A helical minibinder against a NifU family protein

The starting design was a 91-residue minibinder with three helices. Its first helix lay across the target, a NifU family FeS assembly protein of the SUF system, while the second met a neighboring loop and the third touched the edge of the site.

Target sequence: MVTESMDTNYLGDEEIYKENILDHFKNPRNFGEIKICEICHSELNPTCGDMVKIFVKLKNGNIKEAKFKGNGCAISMASASMLTEKIKGRNLKEVKKMSEREIHEMLGIHLGPVRLKCGMLSLKTLLKGIEIMEERK

Starting design: SLEAEVNEFIRQLKADIWFLEGAVEVLEEKIAETRGKDAKKYARFKNRYDIDKAALADSQRALYVFQNAPPSSPEFQYFLEKMRRERAAAQ

Here is the predicted structure of the unmutated complex.
């Protein structure tokens, strides 16, 4: 059988993404609090009770530090871990433009709507926290 | 069409089952690591495990029903409506 390298890569890529998600769930990065931060906000997924709190410290409009706390499904926790890793050092204006597309790409696997909603909780928390900070200025 | 819609739900269920099996395995490990050592973490991981185990069983049942029961059956209609509601809620 001649393997179609794109098809084989897609299957291998999806398994790699699953293992990465489970690794972030098992060993979360940036888990913790920031005592003095410009963004400190939490959201609850009312469907399943998952909760994510995101802490961001800014320097000159760039994300200097990012940490999270939370409790929830593997997707919610892993997404927060990945998101906080992904946004470090980035400009806040660029981060504000992140959407569901970036979360889909970050997760990299096909999930039903319930699991995907878990993945969006981290980004919704971050974007709302940014909004709240900007409204207080 | 109904057939196309159900085929999409079957694909979603297979993906969810595939992922939940992995998540349950991680949680089994976390439960074992925290039992008798950290009651707060143990309780949190056990609660998540119970939730995910139930979700896995529910998804497996839905998959079986979609693949084996006629569309007119009450259980088929139950899962069809449930998955339609979940899809709508995710918008």
């Amino acid at each position: 059988m001649v393997t179609e390298s794109m098809d084989t890569n897609y299957l291998g890529d999806e398994e790699i993404y699953k293992e990465n998600i489970l690794d972030h769930f098992k060993n979360p990065r940036n888990f913790g609090e920031i005592k003095i931060c410009e963004i400190c906000h939490s959201e609850l997924n009312p469907t399943c009770g998952d909760m994510v709190k995101i802490f961001v410290k800014l320097k000159n409009g760039n994300i200097k530090e990012a940490k999270f706390k939370g409790n929830g499904c593997a997707i919610s926790m892993a997404s927060a871990s990945m998101l906080t890793e992904k946004i470090k050092g980035r400009n806040l204006k660029e981060v504000k433009k992140m959407s569901e597309r970036e979360i889909h790409e970050m997760l990299g696997i096909h999930l039903g709507p319930v699991r995907l909603k878990c993945g969006m909780l981290s980004l919704k928390t971050l974007l709302k926290g940014i909004e709240i900070m900007e409204e207080r200025k | 069409s109904l057939e196309a819609e159900v085929n999409e739900f079957i694909r979603q269920l297979k993906a969810d089952i595939w992922f939940l099996e992995g998540a349950v395995e991680v949680l089994e490990e976390k439960i074992a690591e925290t039992r008798g050592k950290d009651a707060k973490k143990y309780a949190r991981f056990k609660n998540r495990y119970d939730i995910d185990k139930a979700a896995l069983a529910d998804s497996q049942r839905a998959l079986y029903v979609f693949q084996n029961a006629p569309p007119s059956s009450p259980e088929f209609q139950y899962f069809l409506e449930k998955m339609r509601r979940e899809r709508a809620a995710a918008q």

On the binder's first helix, Trp18 rested against target Glu14, Glu15, Lys18 and Ile109, Phe19 occupied a hydrophobic patch, and Val26 met target Leu22, Phe25 and Lys26. All structures and binding outcomes here were computed, not measured. Every mutation was in the binder, and each round was built on and compared with the running best, initially the starting design.

Round one tried p.Asp16Arg/p.Lys30Ser/p.Glu86Asp, and predicted affinity fell sharply. Lys30 had hydrogen-bonded to the backbone of target Lys26, while Asp16 had grazed target Gly112 and Arg115, and Glu86 target Val114. The variant could not be placed reliably, so contacts could not identify the cause.

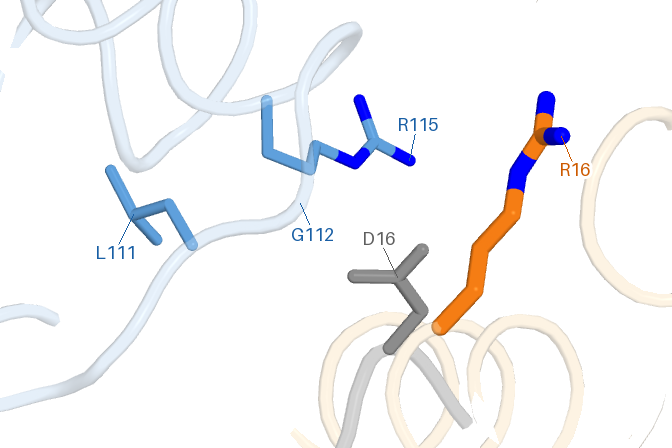
The p.Asp16Arg site, with the old side chain gray, the new one orange, and target Leu111, Gly112 and Arg115 blue. The close-ups each come from a single predicted structure, whose polar contacts are dashed; only those that persist from model to model count as bonds in the text.

In round two, p.Phe19Tyr was predicted to be harmful. Phenylalanine had touched target Ile21, Leu22, Ala74, Ile75 and Ile109, whereas tyrosine kept only Ile75. Burying a hydroxyl without a partner is costly, which probably made it a poor match for this greasy patch.

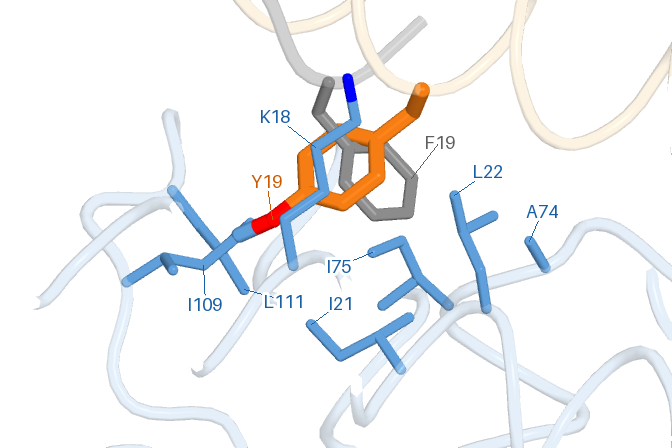
The p.Phe19Tyr site among target Ile21, Leu22, Ala74, Ile75 and Ile109.

Round three combined p.Asp16Tyr/p.Trp18Met/p.Arg48His, which the calculation strongly disfavored. Trp18 had supplied broad packing and a hydrogen bond to target Glu15. Arg48 had formed a salt bridge with target Asp50 and a hydrogen bond to the backbone of target Gly72. No dependable complex emerged, and the mutations' effects could not be separated.

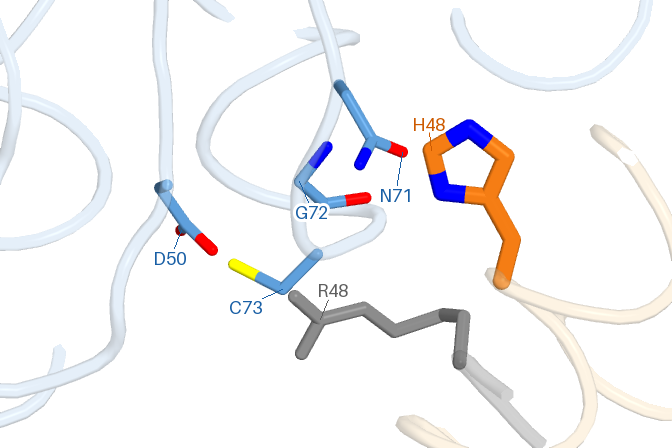
A view of p.Arg48His with target Asp50, Asn71, Gly72 and Cys73.

With p.Arg48Asn in round four, predicted affinity was lower. Asparagine kept the hydrogen bond to target Gly72 but lost target Asp50 and Cys73, apparently without gaining enough in return.

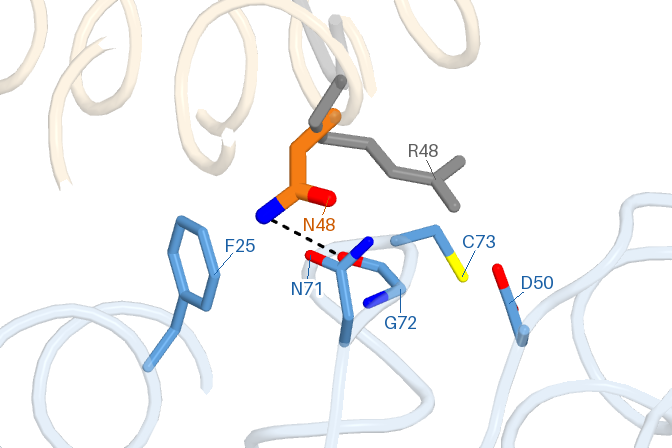
The p.Arg48Asn site beside target Asp50, Gly72 and Cys73.

Round five tried p.Lys30Tyr, and predicted affinity decreased greatly. Tyrosine still leaned on target Lys26 but gave up the backbone hydrogen bond, and binder Arg44 left target Asn71. The rigid ring may have fitted this spot poorly.

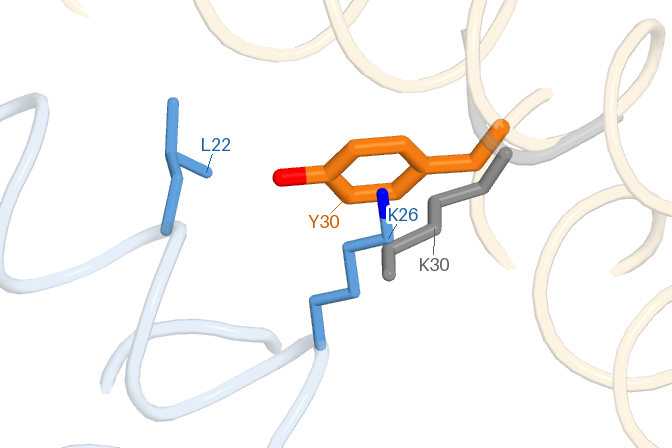
A view of p.Lys30Tyr near target Leu22 and Lys26, with the old binder laid onto the new pose.

Round six tried p.Lys30Met, and predicted affinity increased greatly. Methionine also gave up the hydrogen bond, but it packed against both Phe25 and Lys26 of the target, and binder Glu33 gained a salt bridge to that lysine. A flexible, nonpolar chain plausibly suited the exposed ring of Phe25. This variant became the running best.

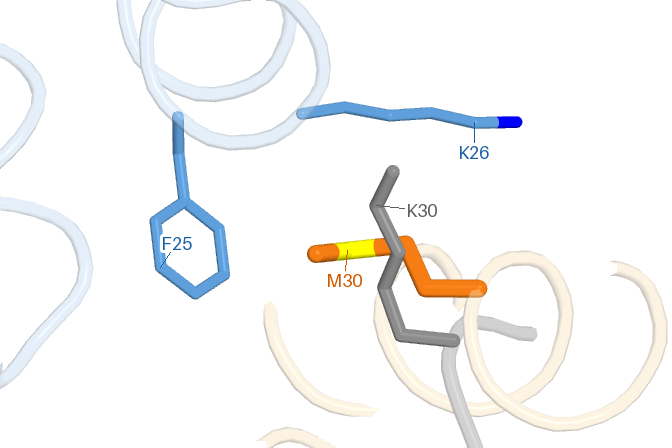
The p.Lys30Met site beside target Phe25 and Lys26.

In round seven, p.Gln12Asp left predicted affinity about the same. Aspartate kept the contact with target Gly112, touched target Pro113 and hydrogen-bonded to target His110. The extra contacts brought no clear gain, and the variant was set aside.

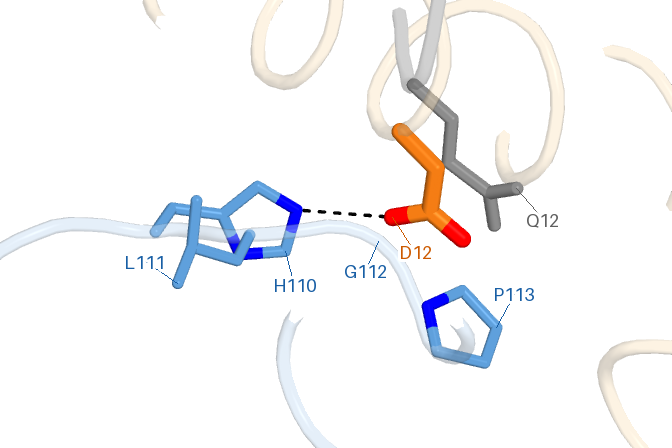
A close-up of p.Gln12Asp with target His110, Gly112 and Pro113.

Round eight's p.Glu33Tyr was predicted to be very harmful. It removed the charge that had paired with target Lys26, and no reliable binding arrangement was found. Whether the lost charge or the added bulk mattered remained unclear.

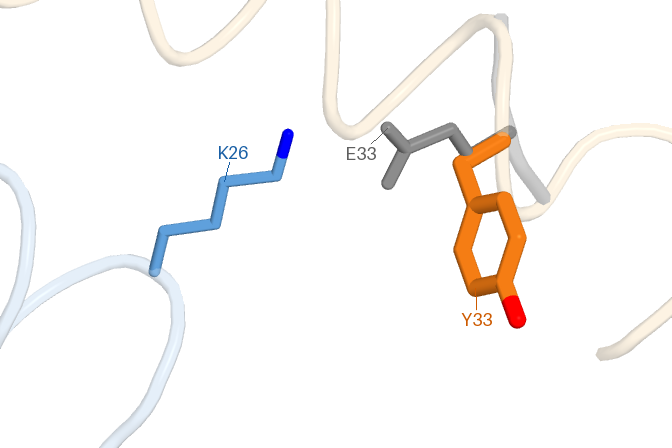
The p.Glu33Tyr site near target Lys26, with the variant laid onto the earlier design's pose.

Round nine combined p.Gln12Asp/p.Lys40Glu/p.Arg48Ala, and predicted affinity rose. Asp12 again hydrogen-bonded to target His110, and Glu40 brushed target Phe31, where lysine had made no lasting contact. Ala48 gave up arginine's polar bonds and sat against target Phe25 and Cys73.

The whole binder shifted. Its Ala15 reached target His110, and its Asp16 traded a salt bridge with target Arg115 for packing there and a hydrogen bond to the backbone of target Gly112. Binder Met30 and Glu33 let go of target Phe25 and Lys26, respectively. The new seating may explain the gain, but no single mutation could be credited, and all three were carried forward.

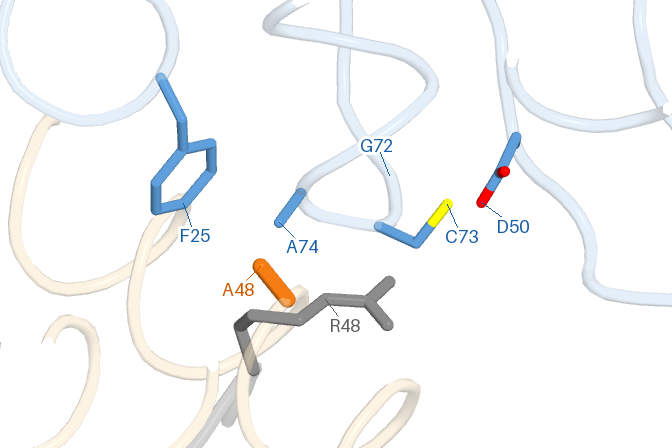
A view of p.Arg48Ala with target Phe25, Asp50, Gly72 and Cys73.

With p.Phe19Asn in round ten, predicted affinity was far lower. The small polar side chain kept target Ile109 and Leu111 but lost Ile21, Leu22 and Ile75, probably leaving the hydrophobic patch underfilled.

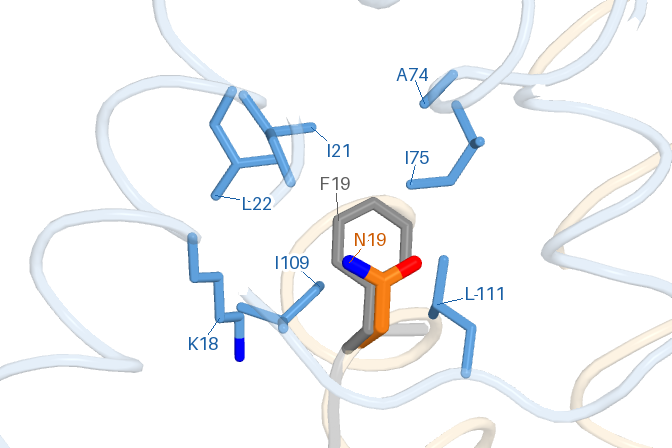
The p.Phe19Asn site among target Ile21, Leu22, Ile75, Ile109 and Leu111.

Round eleven tested p.Asp52Asn, which the calculation strongly disfavored. Aspartate had packed against target Cys73 and hydrogen-bonded to the backbone of target Ala74. Asparagine only skimmed them, and binder Ala48 and Ile51 also lost Cys73. A carboxylate is a stronger hydrogen-bond acceptor than an amide, so it may have anchored this helix.

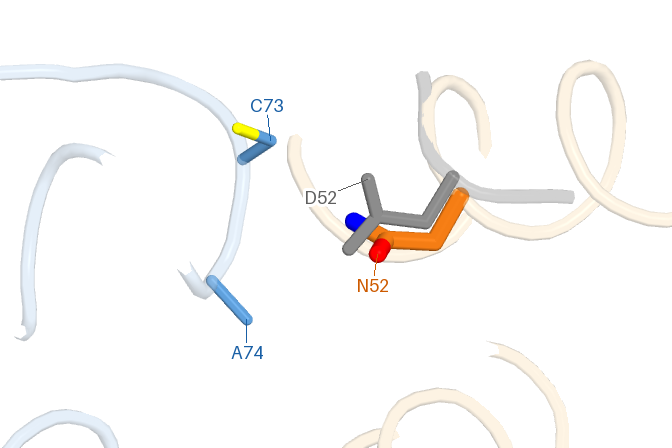
A close-up of p.Asp52Asn with target Cys73 and Ala74.

In round twelve, p.Glu29Gln was predicted to be harmless, though without benefit. The salt bridge to target Lys26 vanished and nothing replaced it, suggesting that this pair contributed little. The running best kept glutamate.

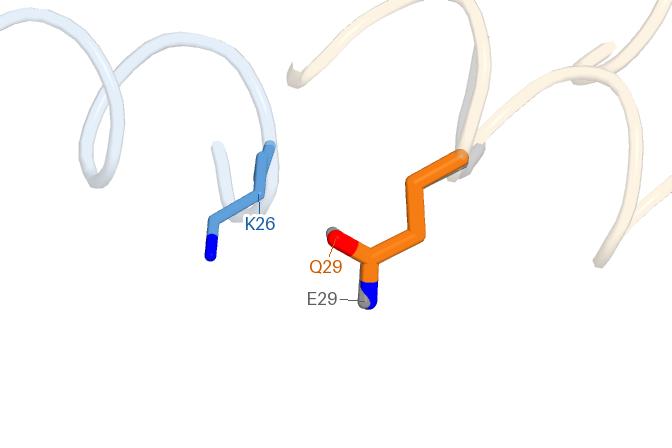
The p.Glu29Gln site beside target Lys26.

Round thirteen combined p.Asp16Asn/p.Phe19Gln/p.Leu20Tyr, and predicted affinity fell steeply. Asp16 and Leu20 had both rested on target Arg115, and Phe19 had filled the hydrophobic patch. Losing that ring was a plausible cause, but there was no trustworthy model of the complex to inspect, and the other mutations may have contributed.

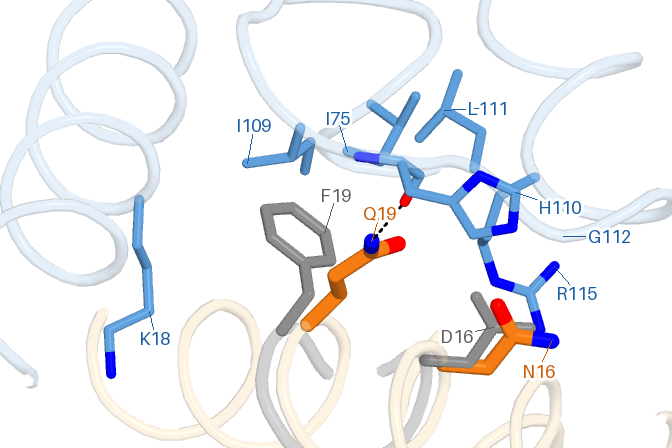
A view of p.Phe19Gln/p.Asp16Asn with target Ile75, Ile109, Gly112 and Arg115.

After p.Arg11Tyr/p.Ala48Ser/p.Ile51Val in round fourteen, predicted affinity was essentially unchanged. Tyr11 met target His110 more fully than arginine had. Ser48 kept target Phe25 and exchanged Cys73 for a hydrogen bond to the Gly72 backbone, while Val51 kept target Cys73 but lost Gly72. Gains and losses may have canceled, and none of these mutations was kept.

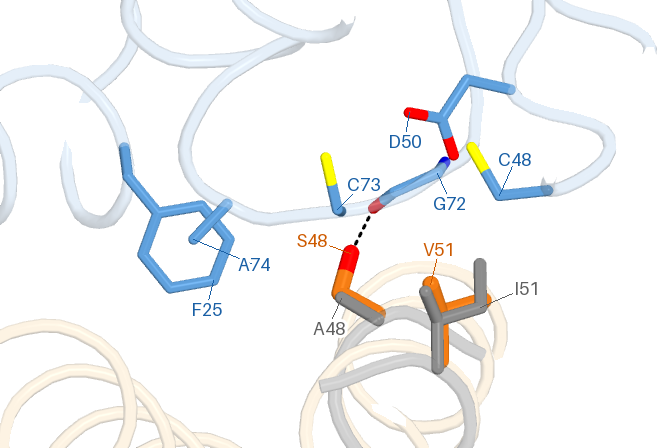
The p.Ala48Ser/p.Ile51Val sites near target Phe25, Gly72 and Cys73.

Round fifteen's p.Leu27Ser was predicted to be helpful. Leucine had pressed against target Phe25, which serine hardly reached, and binder Phe45 gained contact with target Lys26. The smaller side chain perhaps let its neighbors settle closer, although the contacts offered only a partial explanation. This became the running best.

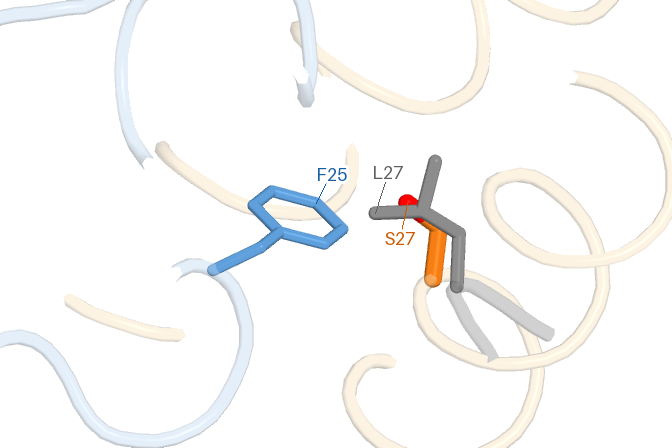
A close-up of p.Leu27Ser with target Phe25.

Round sixteen tried p.Ala15Met/p.Phe19Asn/p.Ala90Thr, and predicted affinity decreased. Met15 and Thr90 kept the alanines' contacts with target His110 and Pro113, and binder Asp52 gained a salt bridge to target Arg115. Asn19, however, retained only target Leu111, consistent with the earlier losses at this position.

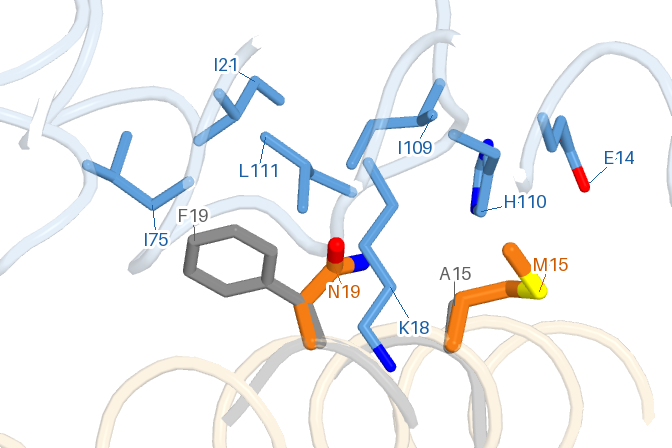
A view of p.Phe19Asn/p.Ala15Met with target Ile21, Ile75, Ile109, His110 and Leu111.

The best design overall came from round fifteen and carried p.Gln12Asp/p.Leu27Ser/p.Lys30Met/p.Lys40Glu/p.Arg48Ala. Its predicted affinity was far higher than the starting design's, and its interface was modelled with confidence.

Final design: SLEAEVNEFIRDLKADIWFLEGAVEVSEEMIAETRGKDAEKYARFKNAYDIDKAALADSQRALYVFQNAPPSSPEFQYFLEKMRRERAAAQ

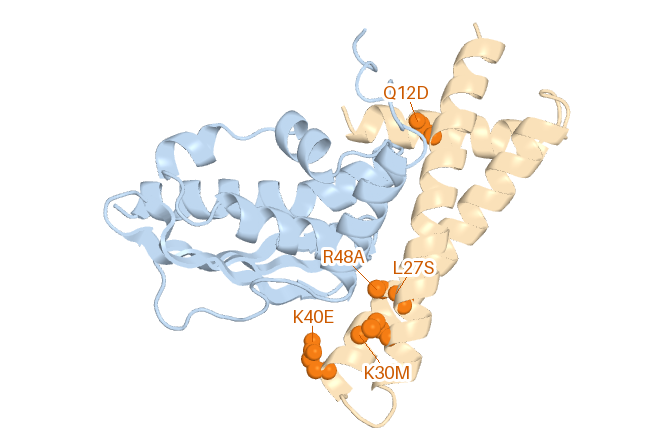
The whole final complex, with the target pale blue, the binder pale orange, and side chains that differ from the start as orange spheres.

So what did this target want from a binder? The predictions favored phenylalanine at binder position 19, filling the patch around target Ile21, Ile75 and Ile109, and aspartate at 52, bonded to the backbone of target Ala74. Near target Phe25 and Lys26, they favored flexible, nonpolar methionine at 30 and small serine at 27. Binder Trp18 and Asp16 supplied both packing and hydrogen bonds, though neither was tested alone. Alanine or serine was acceptable at 48 alongside other mutations, and positions 12 and 29 tolerated either an acid or an amide.

The predictions disfavored a hydroxyl or a polar amide at binder position 19, tyrosine at 30 or 33, and asparagine in place of Asp52 or Arg48. On the whole, they appeared to reward side chains whose size and chemistry matched the local surface more than the mere addition of a hydrogen bond or salt bridge.